# An antibody Fv against All7137 from Nostocaceae

The surface of All7137 covered by this antibody was a patch of helices and adjoining loops. It had a nonpolar centre, bordered by lysines, arginines and a few acidic side chains.

Target sequence: MIAWRLNEIMAKKRIRNKDLAAALGIDENSVHRLRRTDEMPRLTAERLNGLCIALECQPGDLIVFIPDDDTNSTITGDKPNKPKPIPVKEYLKSKVEKSQAEDIAA

Starting Fv: VH: QVQLVQSGAEVKKPGSSVKVSCKASGYTYSAYVVSWVRQAPGQGLEWIGGINTLMDITNYNAKFQGRVTITVDKSTTTAYMELSSLRSEDTAVYFCARRPLILSLRGEPVWGQGTTVTVSS VL: DIQMTQSPSSLSASVGDRVTITCKASQSIDDDLAWYQQKPGKAPKFLIYAASSRASGVPDRFSGSGSGTDFTLTISSLQPEDFATYFCQQYDSLPYTFGQGTKLEIK

Here is the predicted structure of the unmutated complex.
Amino acid sequence: MIAWRLNEIMAKKRIRNKDLAAALGIDENSVHRLRRTDEMPRLTAERLNGLCIALECQPGDLIVFIPDDDTNSTITGDKPNKPKPIPVKEYLKSKVEKSQAEDIAA
Amino acid sequence: QVQLVQSGAEVKKPGSSVKVSCKASGYTYSAYVVSWVRQAPGQGLEWIGGINTLMDITNYNAKFQGRVTITVDKSTTTAYMELSSLRSEDTAVYFCARRPLILSLRGEPVWGQGTTVTVSS
Amino acid sequence: DIQMTQSPSSLSASVGDRVTITCKASQSIDDDLAWYQQKPGKAPKFLIYAASSRASGVPDRFSGSGSGTDFTLTISSLQPEDFATYFCQQYDSLPYTFGQGTKLEIK
């Protein structure tokens, strides 16, 4: 599946709807709608480019492919698979450090 | 490291125009906000306007709307502020400032050194 | 336009003192407030954004607080290089506006 990570990135970076709206020249309701979905919305290349520039990220930070979990197949494709996890401490540390660096000014 | 270098001091007569430049050096950002602020002698700071270079959106303080134009030449990384119909009360130091589209992501704005504009007969 | 009123307009203090400068907005600006330091003949220097976040390279002795209409800049232990004029700025609503400034003189 394709996961849409906009809400997570904005929360980690402490970016408000009004900040992104101003950066992209769109209204806050449009930003709010973009944040409400876990599924990737329809995006033009231009909009995705603007998001990456404004948020200072790569497309792969916003759009994440998550393979199907093969560990729980039923009749015809049953094989156990374990995703390769990252250590929880390392993951939480990177989120905390990024979110603390981001506040807004003139 | 980023530096903003502004054009030199100008002496103007009332009714004329001035165009101040603000050239960035030391980095290559895809988009940014440039703001223009002025300070009359012995006075505080006054926001004139700014430009968002991602969307080419300008905003002006209504006090200056109709007399001010803010532009950017992206190929030279130079911003311009042109103020027309100059009056003696437009005598001030004019500053440019440049920041990322979302300031918290990169920390602080960078300021130019200022450009003194004197309007006298 | 949102009016920004600073207090005091000037003050004198000694090295090592704790000083407090206040800024009041004529209507709520949430936390969209910046503080600037300006020395004579120089461009303003960005100190604080979002009411309380220090800009890069700003010493820990500078702190900001407040939200809504009432904001404070505090210098916890005044140093000789802190002699300057300090301005607040709101960036909640266009046009962005500055306080009139507070001149800090060091004895």

Residues are numbered sequentially along each chain. Nothing was measured: the structures were predicted, and each effect on binding reflects a model's assessment of the interface.

At the start, heavy CDR-H2 and CDR-H3 covered the nonpolar centre, and heavy R106 paired with target E56. Light D31, D32 and D92 formed salt bridges around target R16 and K18.

## The heavy loops and the nonpolar centre

The first design combined heavy L54A and L103T. Heavy L54 had rested on target G50 and I53, while heavy L103 had no consistent partner. The result was a large predicted loss. The model could not place the antibody reliably, and either substitution might have been responsible.

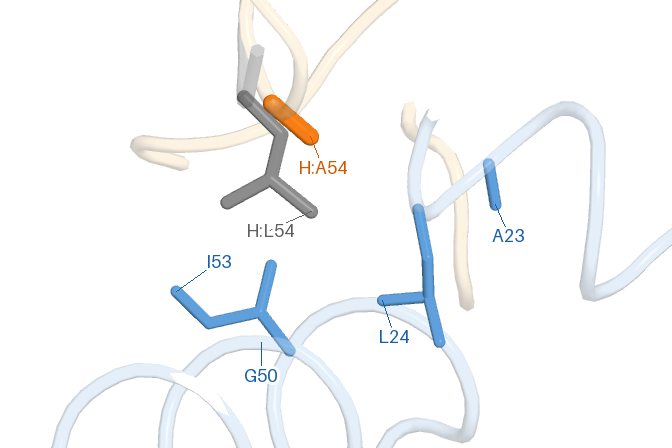
Heavy L54A is overlaid on the earlier pose near target G50 and I53, with the old side chain gray, the new one orange and target residues blue. Throughout, dashed lines are the polar contacts of just the one model drawn; the text follows the consensus of the predictions, so the two can differ.

Next came heavy L103T alone. This design was far less likely to bind, by the model, and its placement was uncertain too. Contacts did not explain the loss, though the leucine may have supported the shape of CDR-H3.

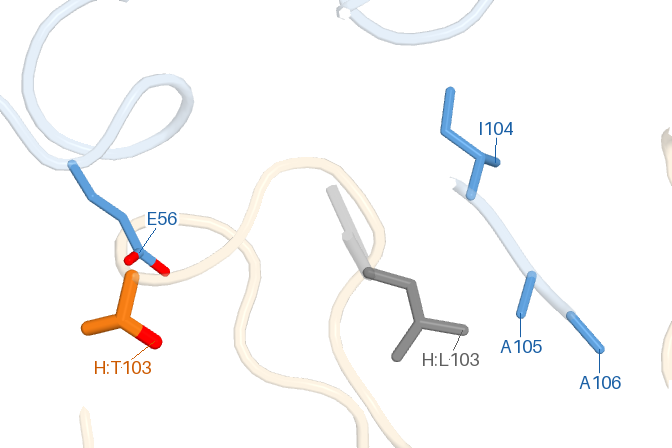
Heavy L103T is overlaid on the earlier pose, with target E56 and I104 to A106.

Heavy L103Y was then paired with light D30Y, which replaced an aspartate that grazed target K18. A large predicted loss followed, with no dependable pose. That fitted a need for leucine at heavy 103, although the light substitution could have contributed.

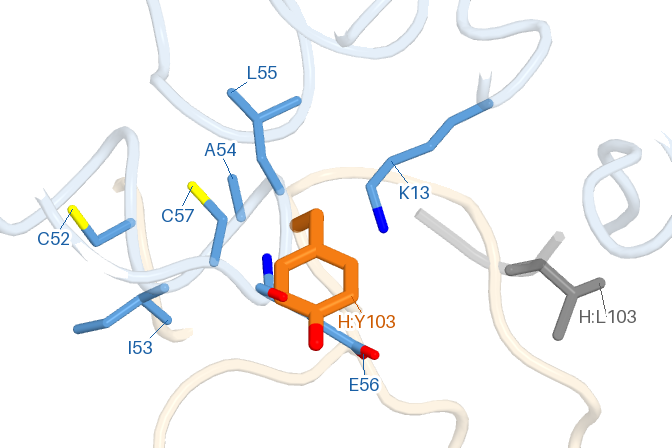
Heavy L103Y is set on the earlier pose beside target K13 and C52 to C57.

Another design joined heavy L105M to light S53Y. The leucine had lain against target K13, I15, L55 and E56, and the serine had no lasting contact. Predicted binding was essentially unchanged, so neither was kept. Methionine, similarly nonpolar, retained the same partners, while the tyrosine reached target R14 without evident benefit.

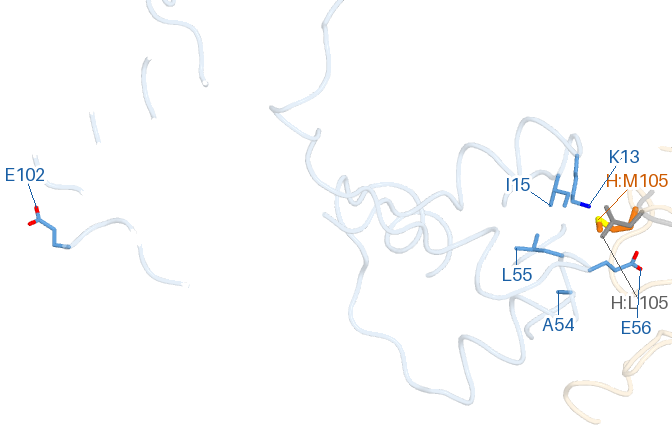
Heavy L105M appears among target K13, I15, L55 and E56.

Heavy L54A by itself shortened the side chain covering target G50 and I53. By the model, binding became less likely. Alanine only brushed target I53, and heavy N52 lost its hydrogen bond to target A22, suggesting that the leucine also helped seat CDR-H2.

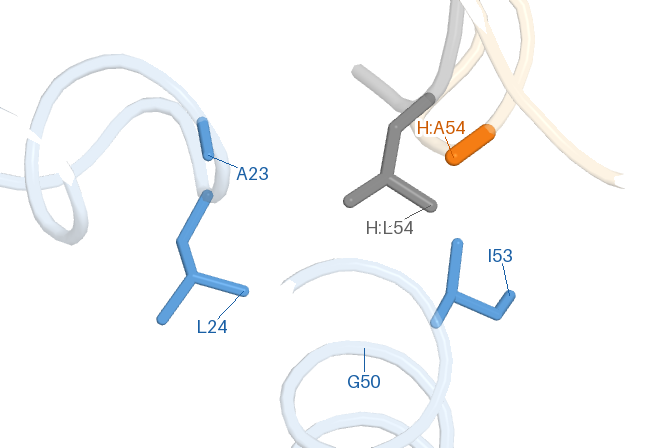
Heavy L54A is shown with target A23, L24, G50 and I53.

Heavy I102R replaced an isoleucine nestled among target I15, D19, L20, A23 and A54. It brought a predicted loss. The antibody adopted a different pose, with the arginine skimming target I53 and A54, probably because a long, charged side chain suited the largely nonpolar site poorly.

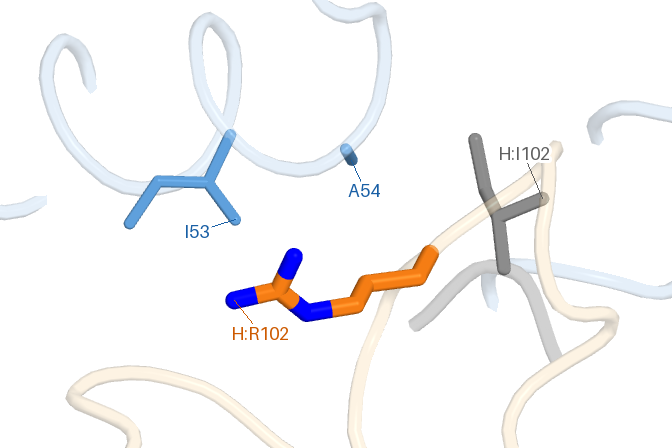
Heavy I102R is drawn near target I53 and A54, with the old binder overlaid on the new pose.

With heavy N52I, an asparagine hydrogen-bonded to the backbone of target A22 and A23 became nonpolar. The model judged this design less likely to bind and settled on no reliable pose. An isoleucine side chain cannot make those bonds, which plausibly explained the loss.

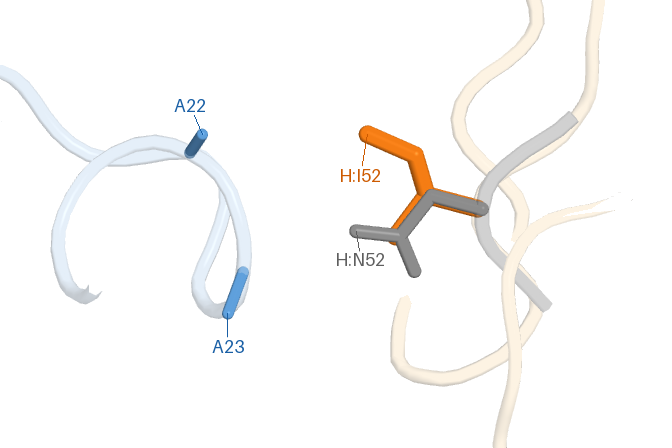
Heavy N52I is shown beside target A22 and A23.

Heavy L54I and M55E together altered the leucine on target G50 and I53 and the methionine on target L24. The outcome was a predicted loss, with the placement unresolved. Altered branching or a charge beside a target leucine could each have disturbed the packing.

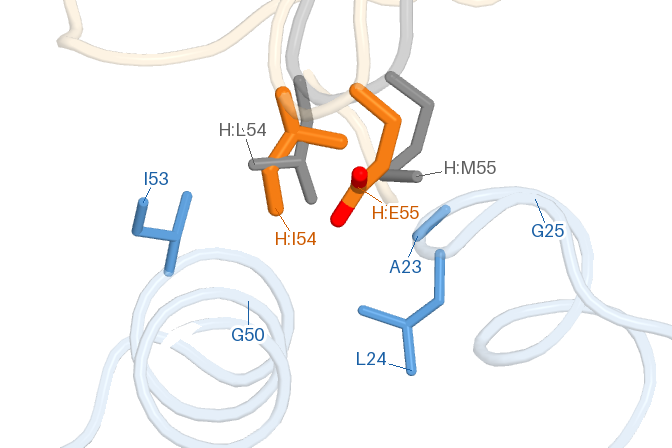
Heavy L54I and M55E appear with target L24, G50 and I53.

## The charged rim and CDR-H3

Light D31Q neutralized an aspartate that had formed a salt bridge with target R16. The predicted loss was large, and no trustworthy pose emerged. Since glutamine remains polar, the negative charge probably mattered, though the extra length might have too.

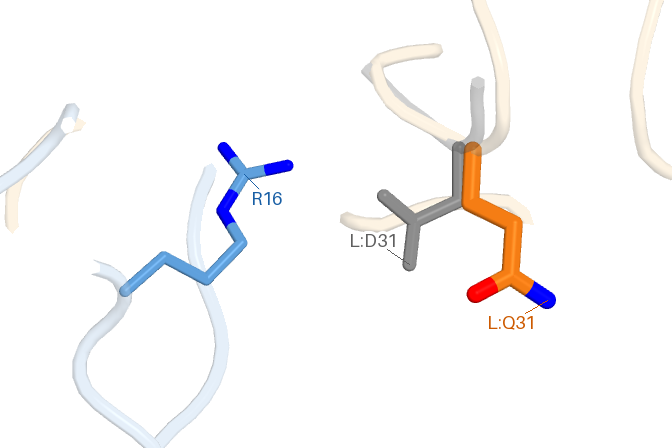
Light D31Q is overlaid on the earlier pose next to target R16.

Heavy I102Y and light D31W put aromatic rings at the central isoleucine and at that same partner of target R16. Binding was far less likely, by the model, which could not settle the complex. Crowding and a missing salt bridge were both plausible causes.

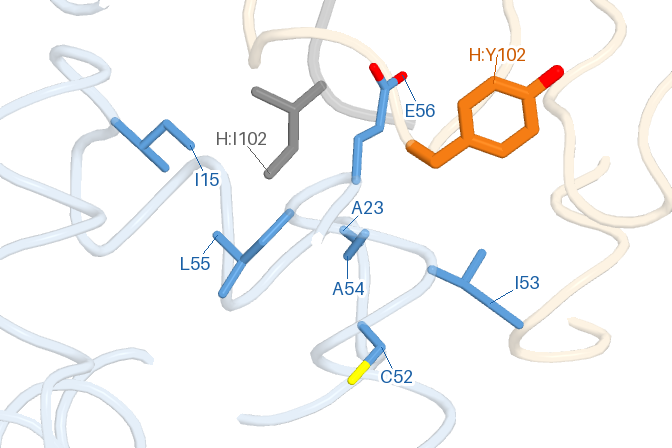
Heavy I102Y is set on the earlier pose among target I15, A23, A54 and L55.

Heavy S104R and L105V changed a serine that just reached target K13 and the leucine against target K13, I15, L55 and E56. The pair gave a large predicted gain and replaced the starting Fv as the running best. In a shifted pose, heavy R104 formed a salt bridge with target D19 and a hydrogen bond to the backbone of target R14, despite lying near the positive charges of target R14 and R16. Heavy V105 kept target L55 and E56, and light D30 gained a salt bridge to target R16. The added polar links probably helped, but neither substitution was tested alone.

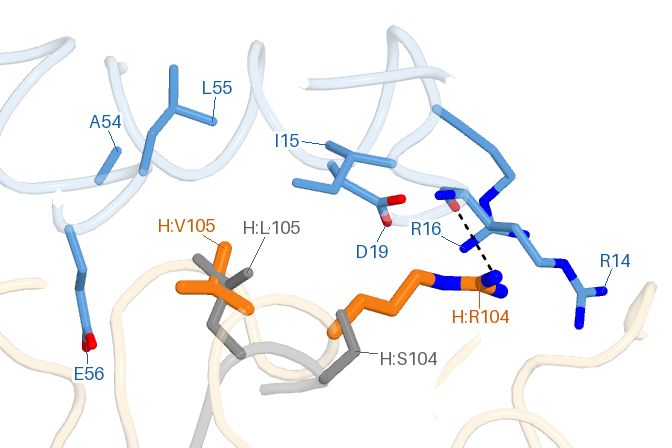
Heavy S104R and L105V are shown with target R14, R16, D19, L55 and E56.

On that background, heavy M55N and I102M altered the residue on target L24 and the isoleucine in the nonpolar centre. The prediction stayed about level, and the running best stood. With a shift in pose, the asparagine hydrogen-bonded to the backbone of target L24, while the methionine kept the isoleucine's partners and added target L55. Heavy L54 also reached target L24, and light D30 paired with target K18. A flexible nonpolar residue apparently fitted the centre, but extra contacts did not guarantee a gain.

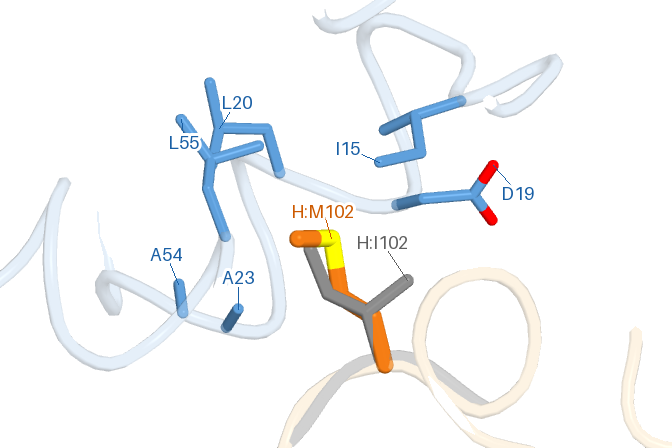
Heavy I102M lies among target I15, L20, A23, A54 and L55, with the old binder overlaid on the new pose.

Heavy R106K and light D32G changed two salt-bridging residues, the first paired with target E56 and the second with target R16 and K18. The design showed a predicted loss. The pose shifted, leaving lysine and glycine only faintly touching target E56 and R16, respectively. Light D31 lost its bridge to target R16, though light D92 gained one and leaned against target K18. Weaker charge pairing at either site could have been the cause.

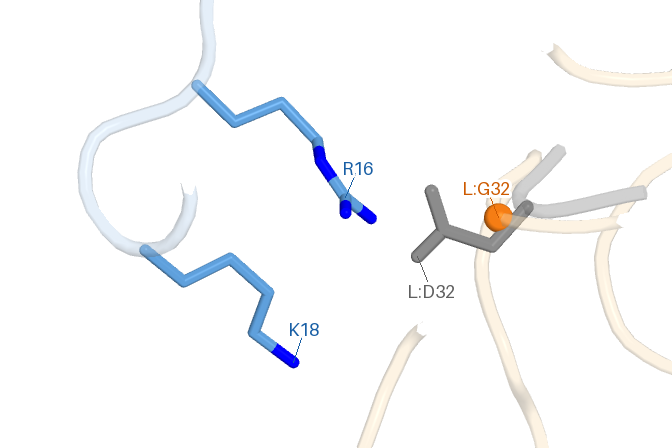
Light D32G is drawn with target R16 and K18.

## CDR-H1 and the periphery

Heavy S30D replaced a serine resting on target I53, alongside light S52A at a position with no regular contact. There was no appreciable predicted change, and neither was retained. The aspartate still met target I53 and the alanine remained unengaged, consistent with a little-altered interface.

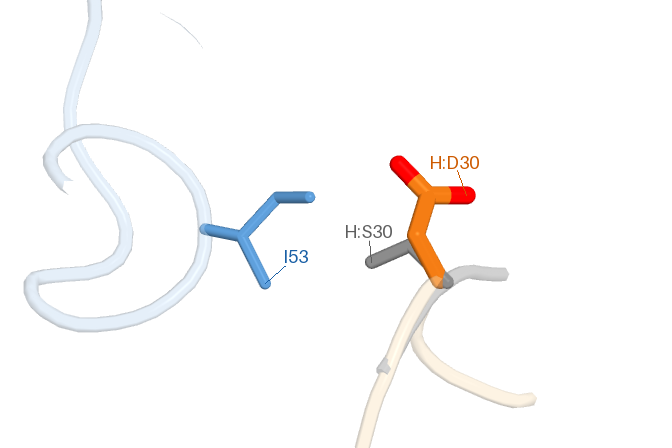
Heavy S30D appears beside target I53.

Heavy S30P and A31G changed that same serine and an alanine that grazed target I53. This design was more likely to bind, by the model, and became the running best. Both positions kept their contacts, but heavy Y29 now lay against target I53 and E56 and hydrogen-bonded to the backbone of target C52. Rigid proline beside flexible glycine may have reshaped the loop to present the tyrosine.

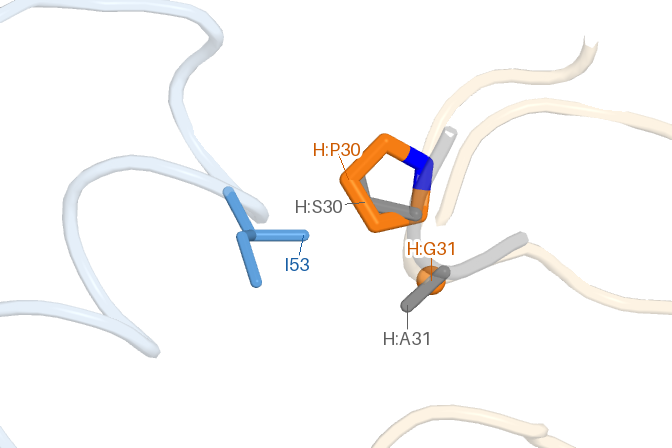
Heavy S30P and A31G are shown with target I53.

## CDR-H3 and neighbouring CDR-L1

Heavy P109I replaced a proline with no persistent target contact. It yielded a predicted gain and was carried forward. The isoleucine had no steady partner either, but light D32 no longer sat close to the like charge of target D19. Direct contacts did not explain the gain, which may have come from an adjustment at the base of CDR-H3.

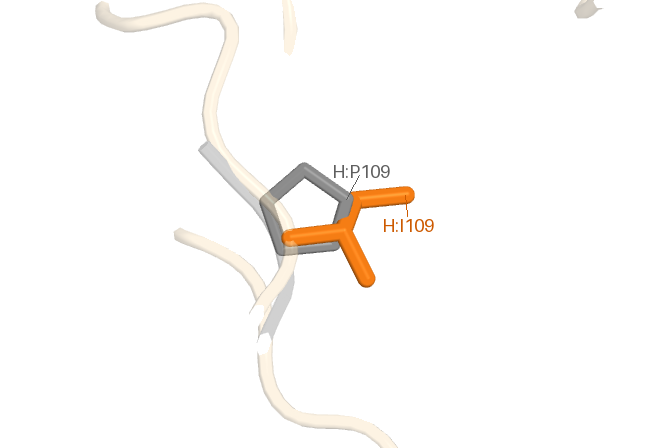
Heavy P109I is shown with no target residue near enough to draw.

Heavy V105R and light D32W replaced a valine then touching target I15, L55 and E56 and the aspartate bridging target R16 and K18. The model made binding far less likely. In a different pose, the arginine had no stable contact and the tryptophan lay on target D19 and A22. Losing nonpolar packing, salt bridges or both probably undid the original arrangement.

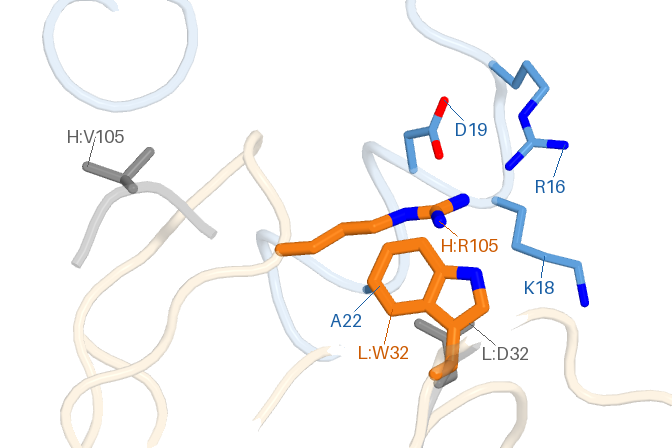
Heavy V105R and light D32W appear with target R16, K18, D19 and A22, with the old binder overlaid on the new pose.

## The whole interface

The overall best design carried heavy S30P, A31G, S104R, L105V and P109I, with the light chain unchanged. By the model, it was far more likely to bind than the starting Fv, and its interface was confidently predicted.

Final Fv: VH: QVQLVQSGAEVKKPGSSVKVSCKASGYTYPGYVVSWVRQAPGQGLEWIGGINTLMDITNYNAKFQGRVTITVDKSTTTAYMELSSLRSEDTAVYFCARRPLILRVRGEIVWGQGTTVTVSS VL: DIQMTQSPSSLSASVGDRVTITCKASQSIDDDLAWYQQKPGKAPKFLIYAASSRASGVPDRFSGSGSGTDFTLTISSLQPEDFATYFCQQYDSLPYTFGQGTKLEIK

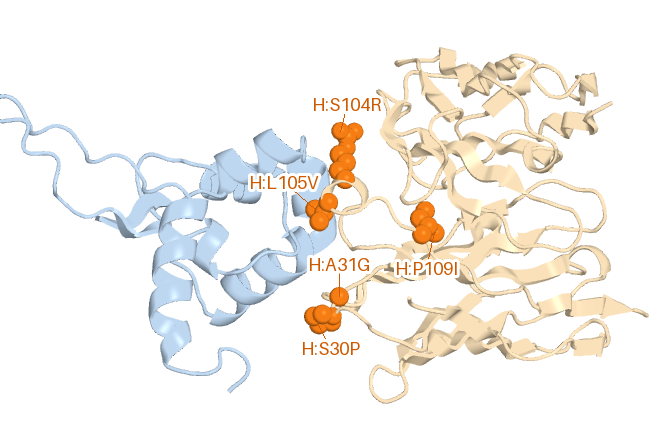
The final complex has the target in pale blue, the binder in pale orange and side chains that differ from the start as orange spheres.

The predictions favored nonpolar side chains over the target's centre: heavy L101 on target A54, isoleucine or methionine at heavy 102, and a modest hydrophobic residue at heavy 105. Around these, they favored heavy N52 for backbone hydrogen bonds, heavy R104 and R106 facing target D19 and E56, and light aspartates at 30, 31, 32 and 92 facing target R16 and K18. Of those charges, only light D31 was tested alone. Loop shape also seemed to count, with heavy P30 and G31 preferred as a pair, and heavy L103 and I109 preferred despite lacking steady contacts.

The predictions argued against arginine at heavy 102, a nonpolar replacement for heavy N52, trimming heavy L54 to alanine, and removing the negative charge at light 31 or, less certainly, light 32.